The target is a DUF5753 domain-containing protein from Cryptosporangium: MALARESKERAWWQGYDIDATYRTLIGLESAATAISDYQPFSLPGLLQTPDYARAVLRGMGEKRTEPEIEEQVSLRMARQQILDRDDPPYLSFIIDEAATRRLIGGREVMVRQLGTVLAVAERPNVSVQVIDYEAGAHPALPGNFGIVEIEDSAASGIVFVEGHQGDFYLEGAADLKRYRRIFDQLRSIALSPNKSLEFVAAVRDQIRTPEVH

The starting design is a 74-residue minibinder: GAEEYAARLLRALREIKDPEAFRRELERIFRELKREIREVDDKEEKFFYESLFYAVMYIFRKRYGDEEMLKALS

Predicted complex (target, then binder):
Amino acid sequence: MALARESKERAWWQGYDIDATYRTLIGLESAATAISDYQPFSLPGLLQTPDYARAVLRGMGEKRTEPEIEEQVSLRMARQQILDRDDPPYLSFIIDEAATRRLIGGREVMVRQLGTVLAVAERPNVSVQVIDYEAGAHPALPGNFGIVEIEDSAASGIVFVEGHQGDFYLEGAADLKRYRRIFDQLRSIALSPNKSLEFVAAVRDQIRTPEVH
Amino acid sequence: GAEEYAARLLRALREIKDPEAFRRELERIFRELKREIREVDDKEEKFFYESLFYAVMYIFRKRYGDEEMLKALS
């Protein structure tokens, strides 16, 4: 089966187009045992408030009407229902310091957004870690990725990557193994979960009430 | 709603080790999701049923191949 740049238009991939790729990701997340997500520039989609998600979508320069943006926001919020299912997946988020500081949507939106990160991190199935600037170079400098784990087979997971040339996923065993290894290295490099939450809370406080010198 | 199908799929993945029993459970989930998608009016709920349908297609294809997946969808 050929996988071409115009995958949305080819034989097998005609029924598995760009929208199908995103829908497959959402469906797999719903049945996942674990999700690992590394985000260097913005906060993970599963942690986003509606206002933050809206600001992200507007900022990306996509040619969408306001109703289309609201539809995408609604889908991002609906995707987050996996947090509340009876047997939720284990969720591990690793966030670059830059993502905690960029005022996407402005100060008020960002304060509420970081508050949501802290609240979600209280869940027993959620881990949030920060890679601060002092960590320096690390294996994920090339960019974001997510890993959705599905039990019961050697090819049971998927790597998801968002990029300028479009979103895509990797399902090969070698790619899965490589990205799992990278994520494990990031866990070791990042601040501990407790220190990461202290970091996020401190950043939120700075944004909410800028310090007087 | 759709969350019950996600839970059912997850249980099948964890608990059904016999390949033919797993195949039959996926085929049942296919049929039920097709009915739910046809009958549901709510846009968000329909999106989740469709997302689960695509996930079952992915899992079925990986386990049993493209030809068998197409037969199951017939």

The site centers on a target helix running through R23, T24, I26, L28 and A31. It is flanked by the target's helical L75 and A78, its strand residue Y169, and loops carrying I150 and E171. The binder lays its third helix across this surface, with its first helix alongside. All structures and binding effects described here come from computation, not from experiment.

The first mutant combines A12P, Y58E, K62Y and D66F, and the calculation strongly disfavors it. No reliable pose emerges. Binder Y58, on helix 3, had rested against target T24, L28 and Y169, where a charged glutamate probably fits poorly, but proline may also disrupt helix 1. The start remains the working design, the one on which new mutants are built.

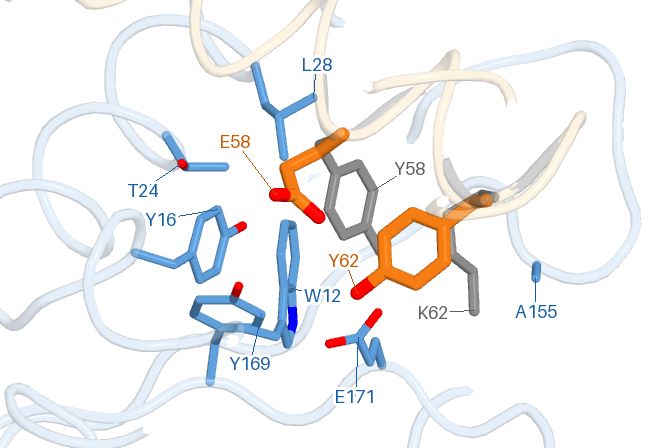
Y58E and K62Y are overlaid on the earlier pose near target T24, L28, Y169 and E171, with old side chains gray, new ones orange and target residues blue. Dashes in these pictures mark polar contacts in a single prediction; the text goes by what most predictions agree on, which may be fewer bonds.

With Y58S alone, predicted affinity falls. The tyrosine's packing and its hydrogen bond to target E171 disappear, and the binder adopts a different pose, with serine against target A20. The large ring seems to help seat the helix.

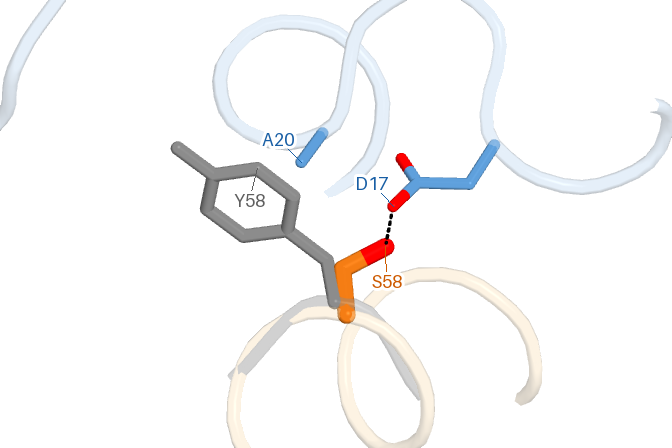
Y58S is shown near target D17 and A20, with the old binder overlaid on the new pose.

E44I, early in helix 3, is expected to make a much stronger binder. Glutamate lay against target A78, whereas isoleucine meets target S74 and L75, and a nonpolar side chain plausibly suits that leucine better. Elsewhere, binder L13, F48 and Y58 gain contacts with target D152, L75 and A155, respectively. E44I enters the working design.

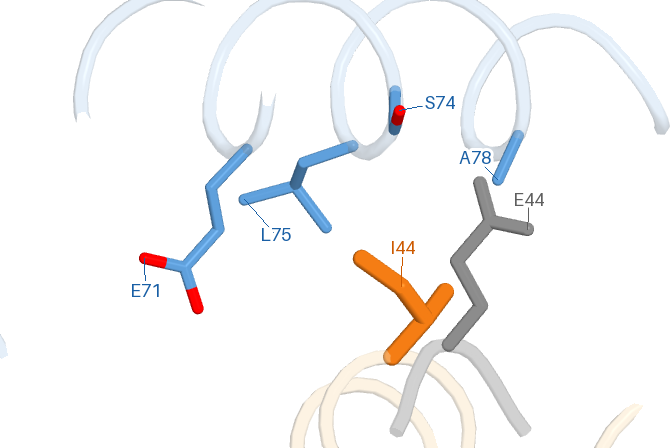
E44I is shown with target E71, S74, L75 and A78.

K62R, near the other end of helix 3, leaves predicted affinity about level. Either side chain touches target A154 and A155 and forms a salt bridge with target E171. Arginine's extra hydrogen bond, to the backbone of target A154, brings no evident benefit, so lysine stays.

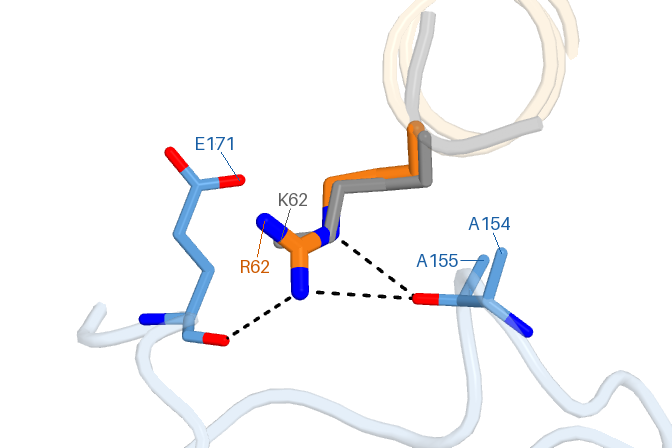
K62R appears beside target A154, A155 and E171.

On helix 1, L13F is predicted to be harmless but no help. Phenylalanine keeps leucine's contacts with target I150 and D152 and also reaches target E151. There appears to be room for a larger hydrophobic group here, but the mutation is not kept.

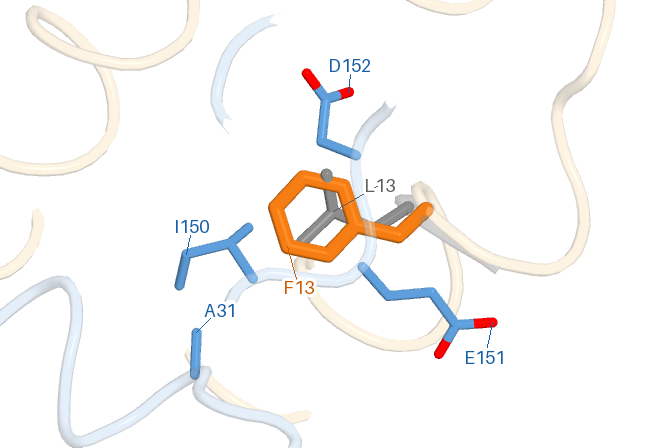
L13F is shown with target I150, E151 and D152.

The mutant carrying L10I, Y58D, R61A and R63E badly underperforms in silico. It cannot be placed on the target with confidence. Binder R61 and R63 had formed salt bridges with target E171 and D152, so removing them while adding acids probably mismatches this negative surface. Loss of the ring at binder position 58 may contribute too.

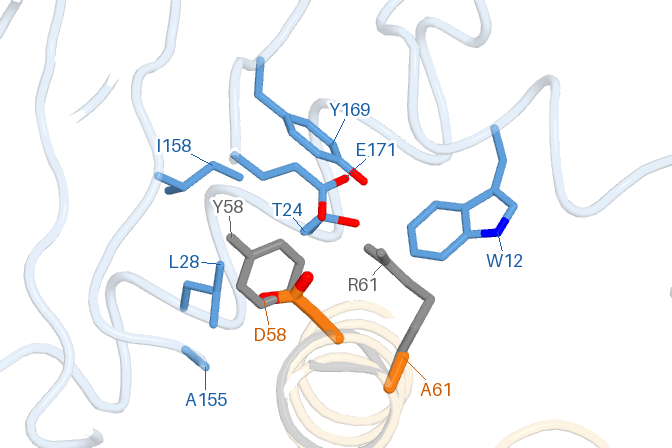
Y58D and R61A are overlaid on the earlier pose near target L28, Y169 and E171.

S51A, midway along helix 3, makes little difference to the calculation. Alanine sits against target R23 and I26 just as serine does, suggesting that the hydroxyl is dispensable. The working design retains serine.

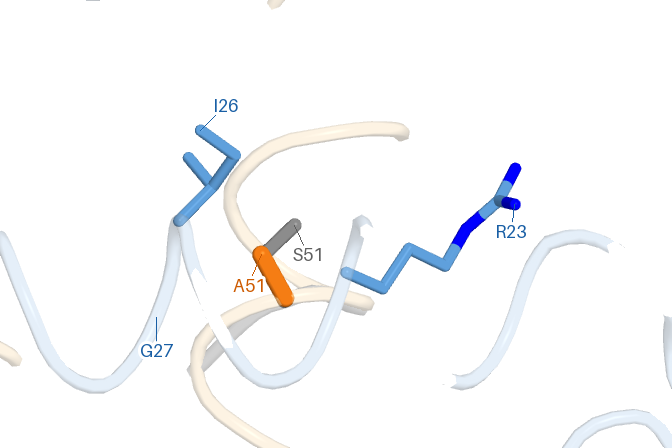
S51A appears with target R23, I26 and G27.

With R61Y, predicted affinity falls sharply. Tyrosine touches target W13 but gives up the salt bridge to target E171, and binder K43, I59 and R63 lose contacts as well. An aromatic contact is apparently a poor substitute for this charge pair.

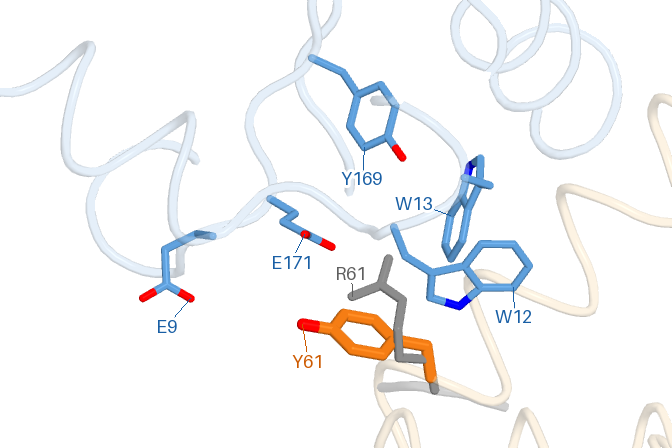
R61Y is shown with target W12, W13 and E171.

L10R, on helix 1, is favored by the calculation. Arginine preserves leucine's contact with target A31, adds a hydrogen bond to the backbone of target S30, and forms a salt bridge with target D87. These gains seem to outweigh the nearby positive charge of target R85 and a lost salt bridge between binder R14 and target E151. The working design now carries E44I and L10R.

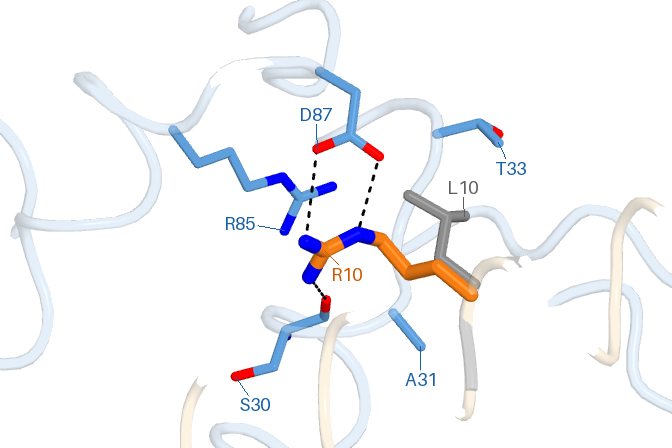
L10R is shown among target S30, A31, R85 and D87.

Tried on this background, K62R performs about the same as the working design in silico. Arginine gains a hydrogen bond to the backbone of target A154 but lacks lysine's salt bridge to target E171, perhaps an even trade. It is not adopted here.

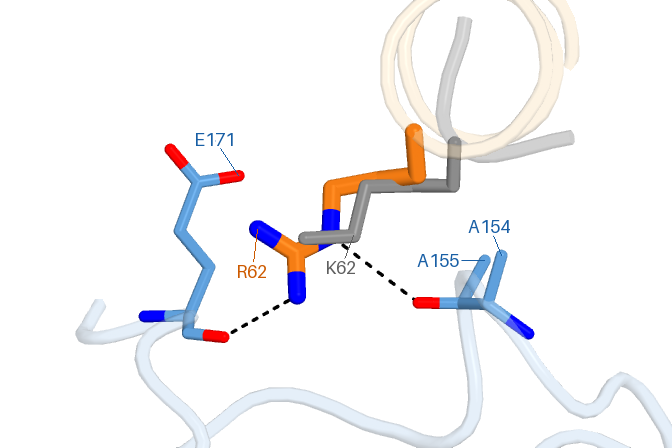
K62R is drawn with target A154, A155 and E171.

I59Y is predicted to be very harmful. On helix 3, isoleucine fits against target L28 and A155; tyrosine keeps the former and extends to target I150 and D152. Meanwhile binder L9, L13 and Y58 lose their contacts with target A31, I150 and Y169, respectively. The bulkier ring probably crowds its neighbors out of place.

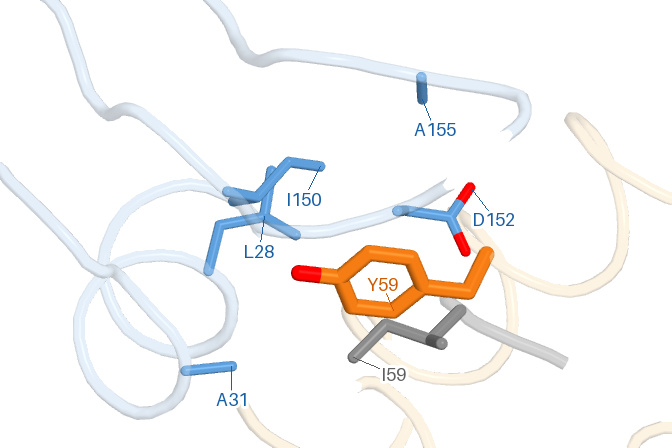
I59Y appears with target L28, I150, D152 and A155.

Together, E3D, L9F, Y58D and R61D are expected to give a much weaker binder. Binder D58 retains only target T24 from the tyrosine's broad patch and sits near the like charge of target E171, to which binder position 61 no longer forms a salt bridge. These are likelier causes than the helix 1 mutations, since binder E3 only grazed the target and F9 still meets target A31.

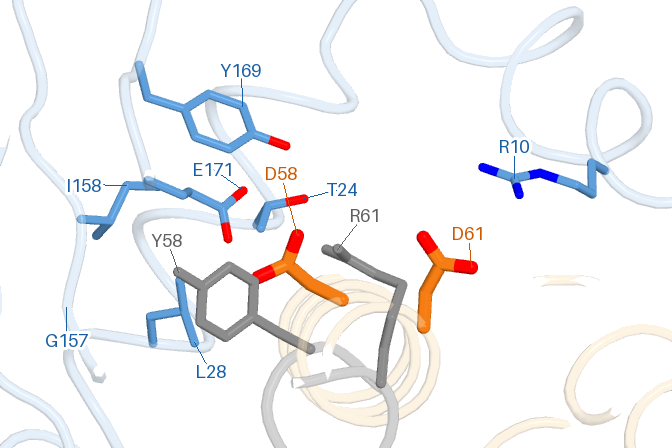
Y58D and R61D are shown with target T24, L28, Y169 and E171.

The combination of R14E, E50R, Y58I and R61K is heavily disfavored by the calculation. Lysine preserves the salt bridge to target E171, but isoleucine covers only target I158 and Y169. Binder R50 pairs with target E9, yet places a positive charge beside target R23, the former partner of binder E50. Reduced packing and repulsion could both matter.

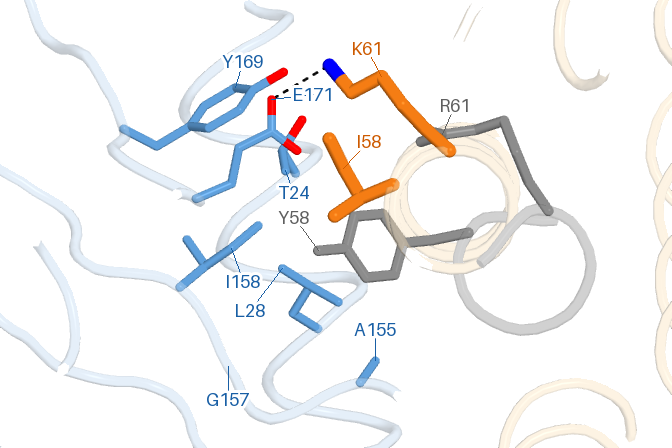
Y58I and R61K appear near target I158, Y169 and E171.

A mutant with F48M, F53A, Y58F and K62R outperforms the working design in silico. Binder F58 keeps the tyrosine's packing without its hydrogen bond to the backbone of target G157, while binder R62 bonds to the backbone of target A154 and pairs with target E171. Binder M48 retains only target I26, and position 53 has no lasting contact before or after. The contacts do not explain the gain, and no single mutation can be credited. All four are carried forward.

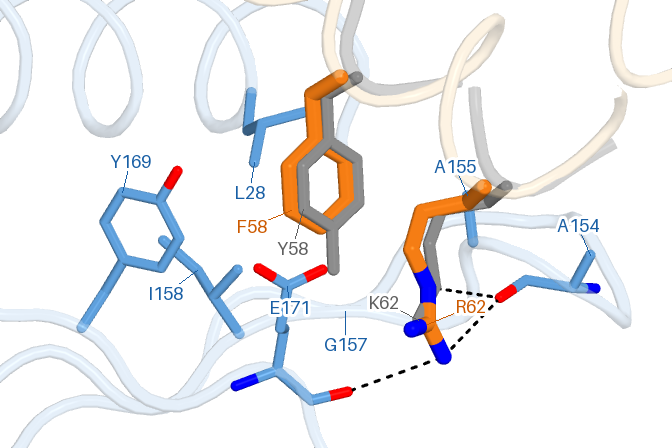
Y58F and K62R are shown with target A154, G157, Y169 and E171.

When L13E, R38E, Y54I and F58L are introduced, predicted affinity falls steeply. Binder L58 touches only target T24, and binder I54 loses the tyrosine's contacts with target W12 and A20, suggesting that aliphatic groups cannot span what the rings cover. Binder E13 also trades packing for a position near the like charge of target E151. Binder position 38 stays out of contact.

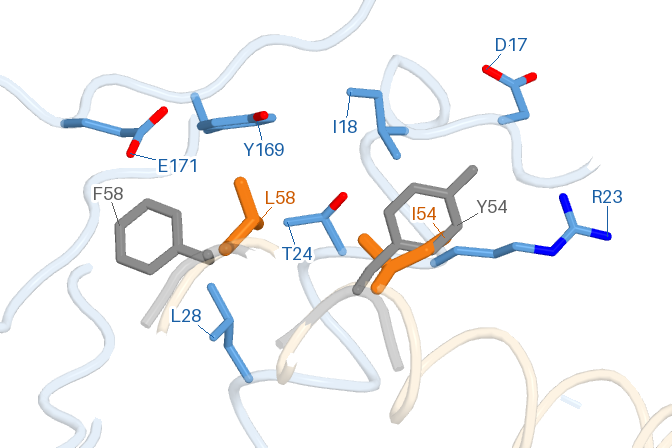
F58L and Y54I are drawn with target R23, T24, L28 and Y169.

The set F47Q, L52N, A55M and F58N underperforms in silico. Binder Q47 and N58 form hydrogen bonds to target E71 and E171, respectively, but surrender ring contacts that include target Y22 and Y169. Binder M55 extends to target A31, and position 52 remains marginal. The new contacts seem insufficient to repay the lost aromatic packing.

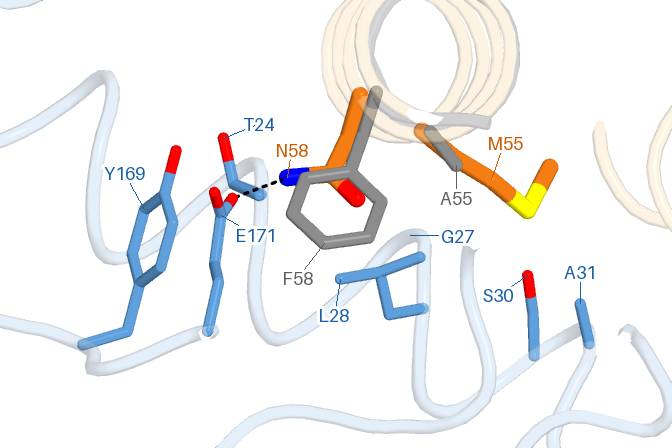
F58N and A55M appear with target T24, L28, A31 and E171.

L9I, L52K, R62P and L70I are jointly predicted to be highly harmful. The pose shifts, binder positions 9 and 62 disengage, and binder R10 loses its hydrogen bond to target S30, which binder K52 now touches. Proline removes arginine's salt bridge and may distort helix 3, although its effect is not isolated.

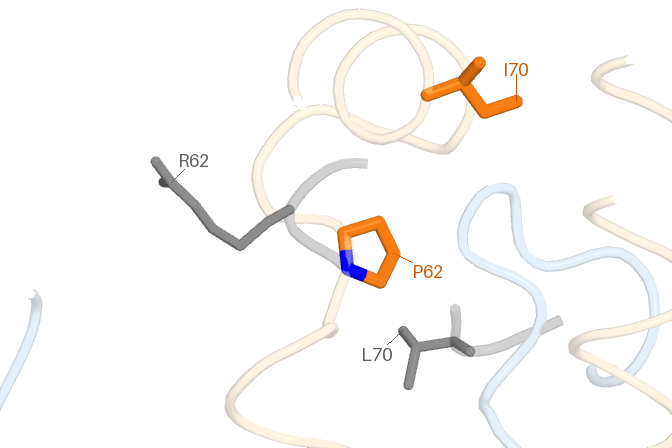
R62P and L70I are shown with the old binder overlaid on the new pose.

The best design overall carries L10R, E44I, F48M, F53A, Y58F and K62R. Its interface is modelled with confidence, and it is expected to be a much stronger binder than the start.

Its sequence is: GAEEYAARLRRALREIKDPEAFRRELERIFRELKREIREVDDKIEKFMYESLAYAVMFIFRRRYGDEEMLKALS

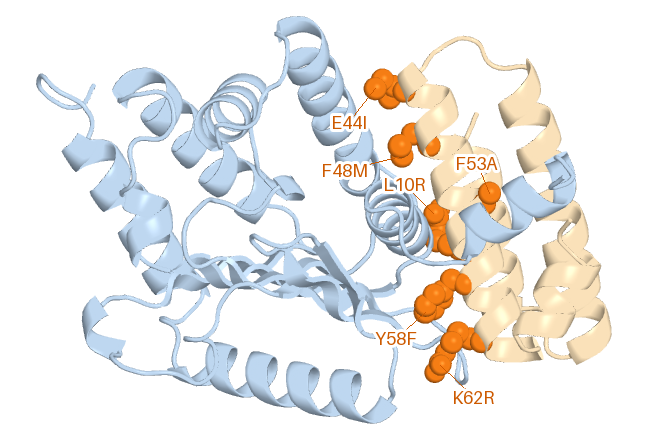
The final complex shows the target in pale blue and the binder in pale orange, with side chains that differ from the start as orange spheres.

Against this target, the predictions favor a binder whose third helix presents a hydrophobic face. Isoleucine suits binder position 44, against target L75. Binder position 58 does best with an aromatic ring, phenylalanine or tyrosine, spanning target T24, L28, I158 and Y169. The rings of binder F47 and Y54 also appear worth keeping, though they were changed only alongside other mutations. Serine or alanine serves at binder position 51, and leucine or phenylalanine at 13.

Around that face, the predictions favor complementary charges: binder R10 for target D87, R61 and a basic residue at 62 for target E171, and probably binder R63 for target D152 and binder E50 for target R23. They disfavor serine at binder position 58 and tyrosine at 59 or 61. The combined mutants also argue, less directly, against other nonaromatic residues at 58, acids facing the target's acidic loops, and proline within the contacting helices.